Student: The target is an Arf-GAP domain-containing protein from Kickxellomycotina.

Target sequence: MQERHEKILVAMTKEPANALCADCGQPGPRWASWNIGVFLCIRCSGFHRKMGTHISKVKSISLDVWTAEQIEAIQAKGNAKVNAQYNPNAELHPPPSGDREMEQYIRNKYERRLFMTQSSRVSTPTLTHPILNGSILGPMSMDLAGP

Starting nanobody: QVQLVESGGGLVQAGGSLRLSCAASGNIPSKYEVGWYRQTPGSQRELVATILARDGEFAGNTNYVDSVKGRFTISGDNAKNTVYLQMSSLKPEDTAVYYCNLQYYTKEEGVTYEYWGQGTQVTVSS

Backbone model:
Amino acid sequence: MQERHEKILVAMTKEPANALCADCGQPGPRWASWNIGVFLCIRCSGFHRKMGTHISKVKSISLDVWTAEQIEAIQAKGNAKVNAQYNPNAELHPPPSGDREMEQYIRNKYERRLFMTQSSRVSTPTLTHPILNGSILGPMSMDLAGP
Amino acid sequence: QVQLVESGGGLVQAGGSLRLSCAASGNIPSKYEVGWYRQTPGSQRELVATILARDGEFAGNTNYVDSVKGRFTISGDNAKNTVYLQMSSLKPEDTAVYYCNLQYYTKEEGVTYEYWGQGTQVTVSS
């Protein structure tokens, strides 16, 4: 079971997008955040650990035991899909080279979500039908004026 | 507190063979992963092969990059705390500095450890 799960993860890392660390681009990642769904080098995995398990749940491909649920979770995502969500305009947000800067970059990416576009974020529907028709339910005014 | 020393590099003709060694010393944990990486000038290090060690035994959990599959074999010698990379059918594109890497993780502390050797040059002439 554990050997089979490791082989699944290794096969995933051979796909071009997963063959590079999702955050810094270093080849040959051997770590992962299974809830976010990315493969990471050891350095970036350490910065993920510093954010806390409420944001990122880090495991080693080989040194940790993965559950079937965790395997299914990362199989549903991968570096390309996650980066399309968290960093869709990657050329505008290149990863820095220094450790201190990289730690902040990772927090900005996943904790603060600063690299997402408007369409990648959760948005509140905008009312296109004003209250000109006499609707008395003003607090549906829980109306969709922002979150 | 782990030290890694690579050896076995050198110059070889295309089609030839070399065996690299990575000797580990110091406070070696019971469970760890050893990897061989290679690097050419102007490029990042590329993972070549990995092997898992458990309880001081190399358990046979091995992985290879596709470009070396069938030509390279990673193995270990428990008694010597040494990992080998047997390279056969060498090609000029295998020319690189080869580095040994050791990683482990302590669940109790939540801390990862990583160690690198100094590297050994492999040059494959055409």

Tutor: All the structures and binding outcomes here come from computation, and none from measurement.

Student: Numbering each chain sequentially, the first step makes E33D in the binder's CDR1 and E114Q in CDR3. What happens?

Tutor: It scores about level with the starting design, which remains our template, the best so far. The shorter Asp33 keeps the salt bridge to target Arg30, no longer sits near the like-charged Glu6, and trades a hydrogen bond to Ser62 for contact with Leu63. Gln114 rests against target Ile42 as the glutamate does, so that contact seems not to need a charge.

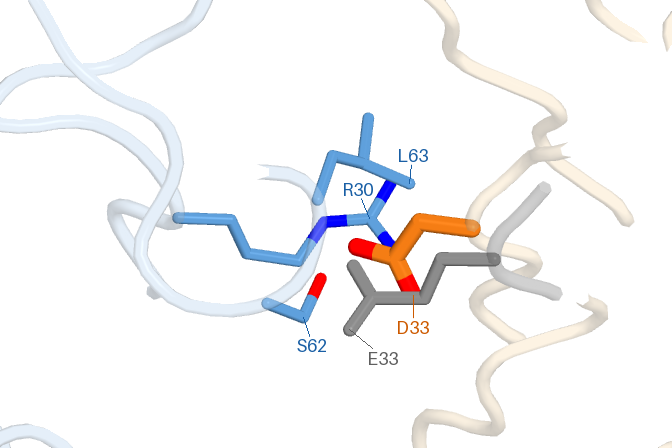
E33D with target Arg30, Ser62 and Leu63, showing the old side chain in gray, the new in orange and the target's residues in blue. In every panel, a dashed line is a polar contact in that particular model; the discussion ignores those that don't recur across predictions.

Student: What about Q103A with Y104W, both in CDR3?

Tutor: That pair scores far below the template, with no reliable placement on the target. In the template, Gln103 hydrogen-bonds to target Trp31 and lies against Ile42, while Tyr104 only grazes target Leu63. Alanine cannot make that bond, though the bulkier tryptophan could also be responsible.

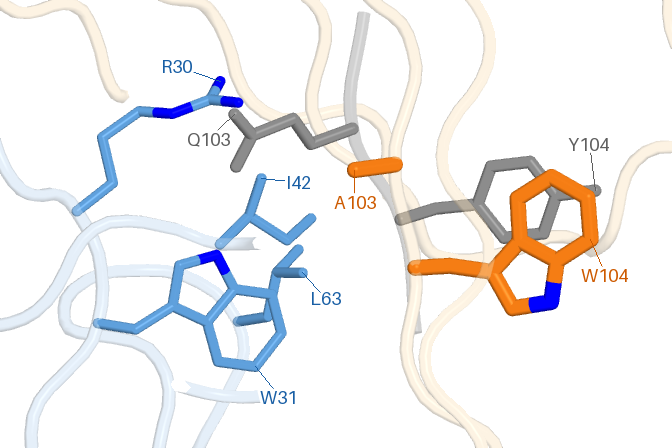
Q103A and Y104W beside target Arg30, Trp31, Ile42 and Leu63.

Student: And T50Y in CDR2?

Tutor: It scores below the template. Thr50 lies against target Arg30, and tyrosine keeps that contact and adds a hydrogen bond. New bonds to target Gln26 and Ser62 appear elsewhere too, so the contacts don't explain the drop.

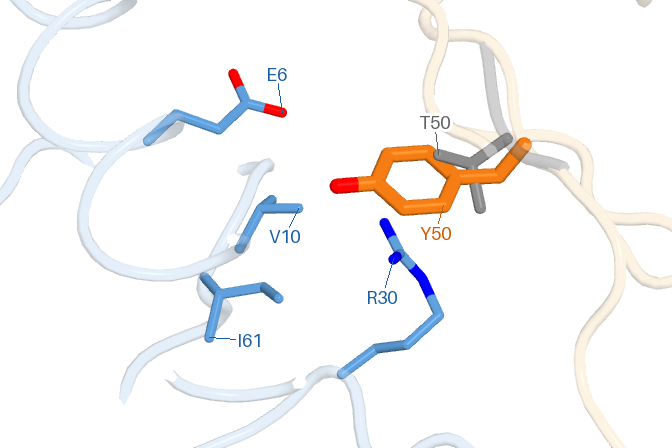
T50Y among target Glu6, Val10, Arg30 and Ile61.

Student: How does E33D fare with T112P in CDR3?

Tutor: This design scores above the template and replaces it. Asp33 keeps its links to target Arg30 and Ser62, touches Leu63 and avoids Glu6. Pro112 covers target Trp31 and Ile42 as threonine does, perhaps while stiffening the loop. Elsewhere, the framework gains hydrogen bonds to target Glu6, Lys7 and Arg30, and binder Tyr105 loses one to target Arg49. The first step's level result hints that proline matters, but neither change is tested alone.

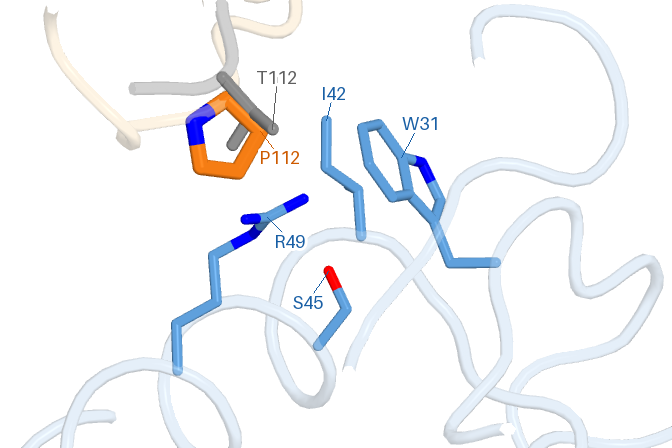
T112P with target Trp31, Ile42, Ser45 and Arg49.

Student: Next come E57K in CDR2 and K107R in CDR3.

Tutor: The score is about the same, so the template stays. Position 57 has no lasting contact with either charge, and Arg107 merely brushes target Asp64, where lysine makes no steady contact. Both appear peripheral.

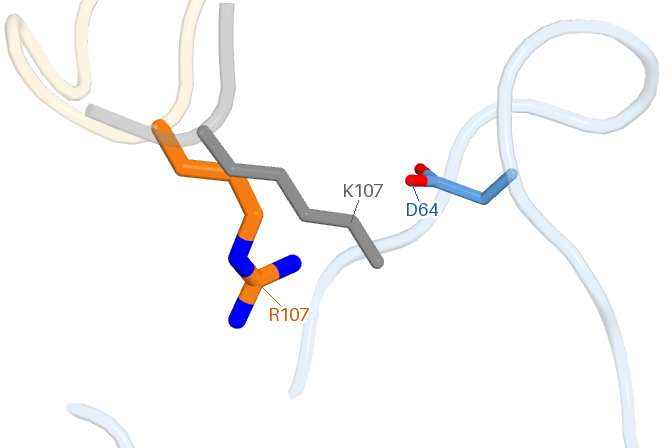
K107R near target Asp64.

Student: What do Y32W, D33Q and P112F do together?

Tutor: They score far below the template, and the predicted complex is uncertain. Glutamine removes the charge that pairs with target Arg30. Larger rings also replace Pro112, which sits on target Trp31 and Ile42, and Tyr32, which skims target Leu63. Lost charge and crowding are both plausible causes.

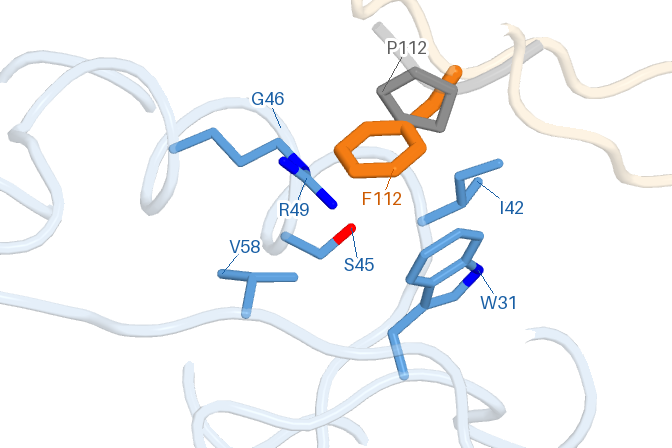
P112F amid target Trp31, Ile42, Ser45, Gly46, Arg49 and Val58.

Student: And D33N with V34E, in CDR1?

Tutor: Far below the template, again without a dependable pose. Asparagine has nearly the shape of aspartate but cannot form its salt bridge to target Arg30. Val34 hardly reaches that arginine, and this position usually faces into the antibody fold, where a charge would be costly. Either change could account for the result.

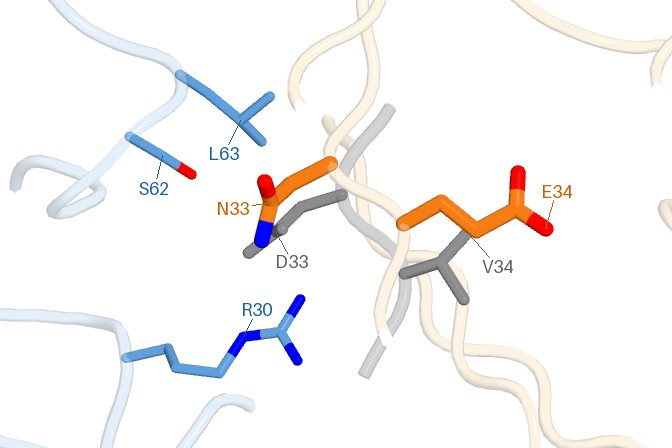
D33N and V34E beside target Arg30, Ser62 and Leu63.

Student: What follows from D33E with Y105F in CDR3?

Tutor: The pair scores far below the template. Glu33 still bonds to target Arg30 and Ser62 but leaves Leu63. Lacking a hydroxyl, Phe105 loses the hydrogen bond to target Asp64 and moves from Leu63 and Asp64 toward Ile42, Ser45 and Gly46, staying on Trp31 and Arg49. Framework bonds to target Lys7 also go. Even conservative changes can apparently rearrange an interface, though this step cannot divide the blame.

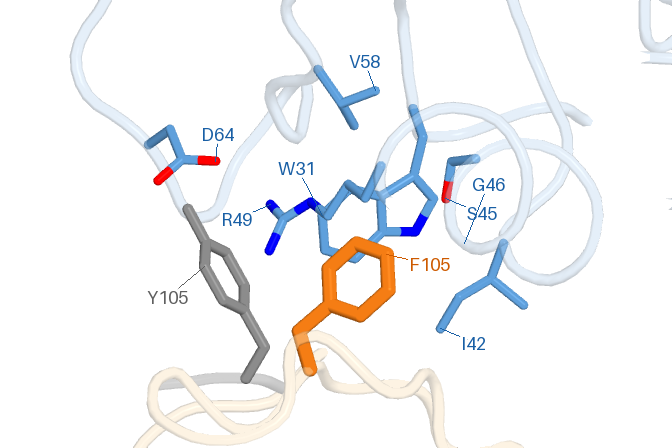
Y105F with target Trp31, Ile42, Ser45, Gly46, Arg49 and Asp64.

Student: How about G35K in CDR1, with G110R and Y113W in CDR3?

Tutor: These score far below the template and give no trustworthy pose. The original residues only graze target Arg30, Arg49 and Ile42, respectively. Replacing both glycines puts bulk and positive charge near target arginines, which may repel them, but the tryptophan could contribute too.

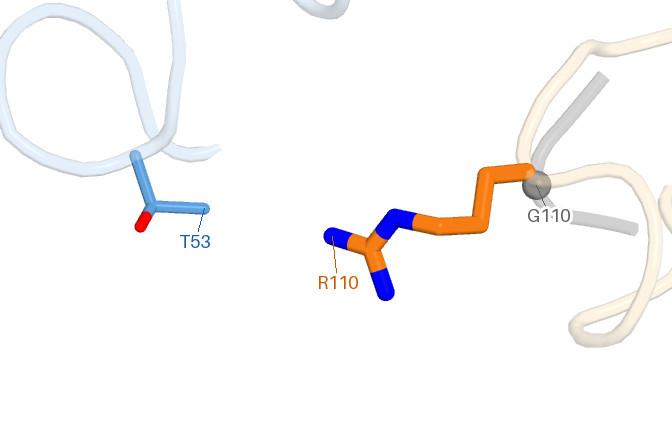
G110R near target Thr53, with the variant laid onto the template's pose.

Student: What does Y113M do alone?

Tutor: It scores above the template and is carried forward. Methionine, like tyrosine, makes only glancing contact with target Ile42. The gains lie elsewhere: binder Leu52 meets target Ser62, and binder Pro112 meets target Arg49. The flexible side chain may help indirectly by letting the loop settle.

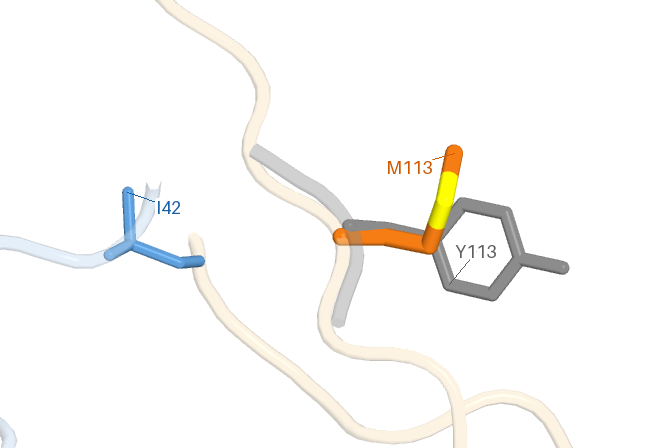
Y113M beside target Ile42.

Student: Then Y104R and G110S, in CDR3?

Tutor: Together they score far below the template. Arg104 skims target Trp31 as well as Leu63, and Ser110 loses glycine's faint touch on target Arg49. More tellingly, binder Tyr105 lets go of target Leu63 and its bond to Asp64, and binder Leu52 leaves target Ser62. Residues with little direct contact may still position their neighbours.

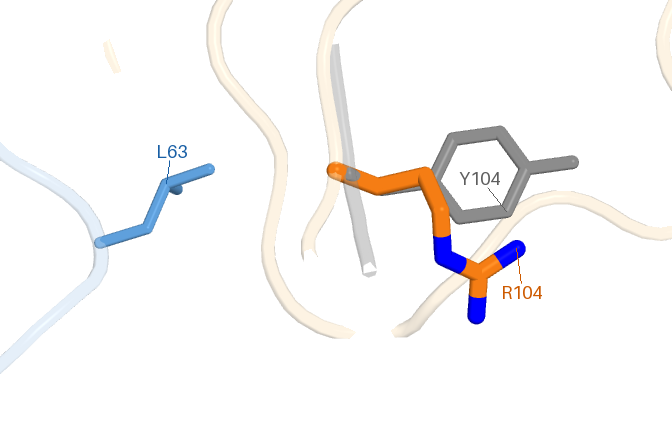
Y104R next to target Leu63.

Student: What happens with Y105F by itself?

Tutor: That scores below the template. Tyr105 hydrogen-bonds to target Arg49 and Asp64. Phenylalanine loses both bonds and again shifts toward the target helix at Ile42, Ser45 and Gly46. Since only the hydroxyl is removed, this partly polar site seems to prefer a ring that can also hydrogen-bond.

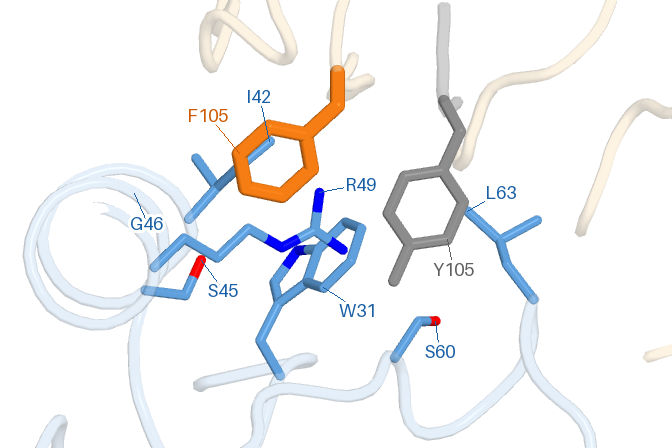
Y105F among target Trp31, Ile42, Ser45, Gly46, Arg49 and Leu63.

Student: And D33K with E114R?

Tutor: The design scores far below the template, and its placement is unreliable. Lysine puts a positive charge where Asp33 pairs with target Arg30, so repulsion is a likely factor. Arginine also reverses the charge beside target Ile42, and the two effects cannot be separated.

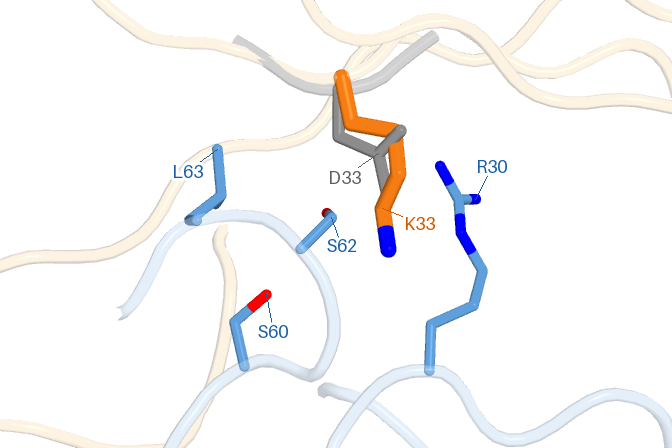
D33K laid onto the template's pose, with target Arg30, Ser60, Ser62 and Leu63.

Student: How does T50Q compare?

Tutor: It scores roughly even with the template, which is kept. Here threonine and glutamine both just brush target Arg30. Binder Leu47 slips off that arginine and binder Pro112 off target Arg49, without evident cost.

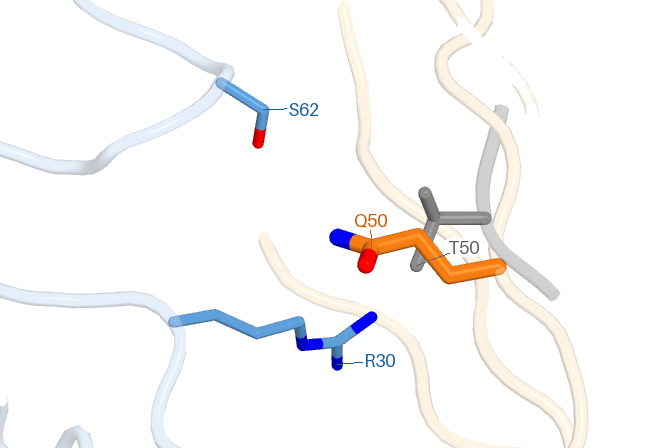
T50Q near target Arg30 and Ser62.

Student: What about L52V and A53N in CDR2, plus V111K in CDR3?

Tutor: The trio scores above the template and becomes the new one. Val52 touches target Leu63 as well as Ser62, Asn53 newly grazes the same leucine, and position 111 still has no steady contact. Binder Tyr105 leaves target Leu63, meets Ile42 and hydrogen-bonds to Ser45. Meanwhile, binder Lys31 and Asp33 lose hydrogen bonds to target Leu63 and Ser62, respectively. The gain may reflect this overall reseating, and no single change can claim it.

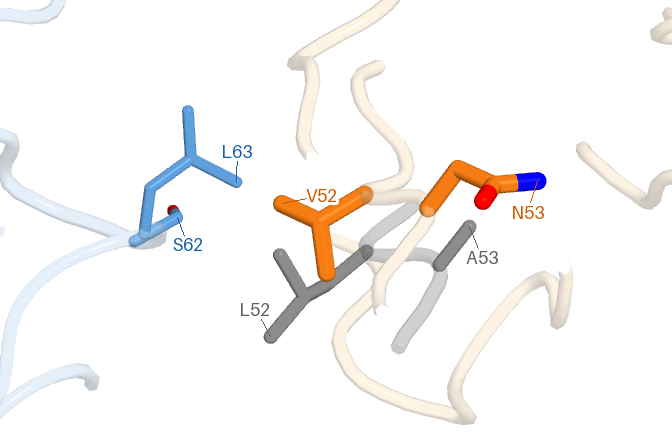
L52V and A53N beside target Ser62 and Leu63.

Student: What comes of T50L with V52G?

Tutor: The score hardly moves, and the template stands. Leu50 gives up threonine's hydrogen bond to target Arg30 but lies against both Arg30 and Ser62, while Gly52 loses most of valine's packing. The framework loses its bonds to target Glu6, and binder Asp33 regains one to target Ser62. These exchanges seem to cancel.

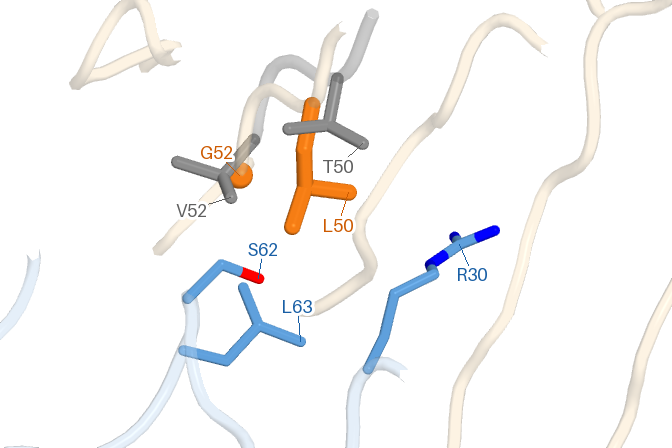
T50L and V52G with target Arg30, Ser62 and Leu63.

Student: And T50Y with G110D?

Tutor: This step scores far below the template. Tyr50 touches target Arg30 and Ser62 without threonine's hydrogen bond, and the framework loses bonds to target Glu6 and packing against Lys14. Position 110 makes no steady contact before or after. Tyrosine's earlier drop suggests the ring fits poorly, although Asp110 may add to the damage.

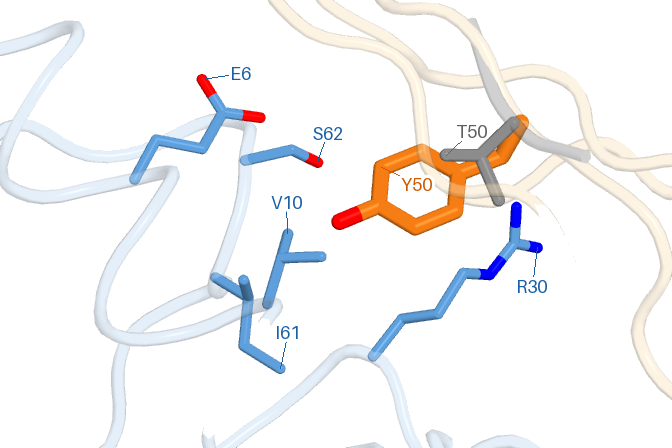
T50Y among target Glu6, Val10, Arg30, Ile61 and Ser62.

Student: Which design is best overall?

Tutor: The template carrying E33D, L52V, A53N, V111K, T112P and Y113M. It scores far above the start, and its interface is predicted with confidence.

Final sequence: QVQLVESGGGLVQAGGSLRLSCAASGNIPSKYDVGWYRQTPGSQRELVATIVNRDGEFAGNTNYVDSVKGRFTISGDNAKNTVYLQMSSLKPEDTAVYYCNLQYYTKEEGKPMEYWGQGTQVTVSS

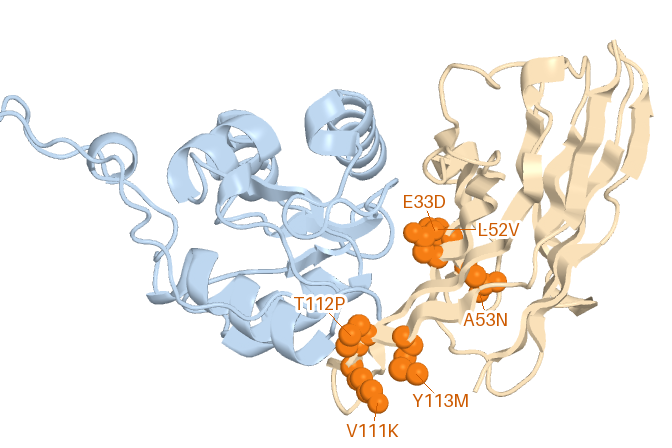
The whole final complex, with the target pale blue, the binder pale orange and side chains that differ from the start as orange spheres.

Student: So what does this target want from a binder?

Tutor: The predictions favor an acid at binder position 33, aspartate in the best design, facing target Arg30. In CDR3 they favor Tyr105, whose ring lies on target Trp31, Ile42 and Arg49 while it hydrogen-bonds to Ser45 and Gly46. Around it, the binder's polar Gln103 bonds to target Trp31, and its compact Pro112 joins Glu114 against target Ile42. Methionine is preferred to tyrosine at 113, despite little direct contact.

In CDR2, the modestly sized Thr50 and Val52 meet target Arg30 and the Ser62 and Leu63 loop, with some room for substitution. The framework takes part too: its Asn61 and Asn63 bond to target Glu6, and its Asp66 pairs with target Lys14.

The clearest things to avoid are tyrosine at 50 and phenylalanine at 105, since each scores lower alone. The predictions also disfavor combinations that remove the negative charge at 33, alter Gln103 or Tyr104, or replace Gly110, though those changes only ever appear alongside others.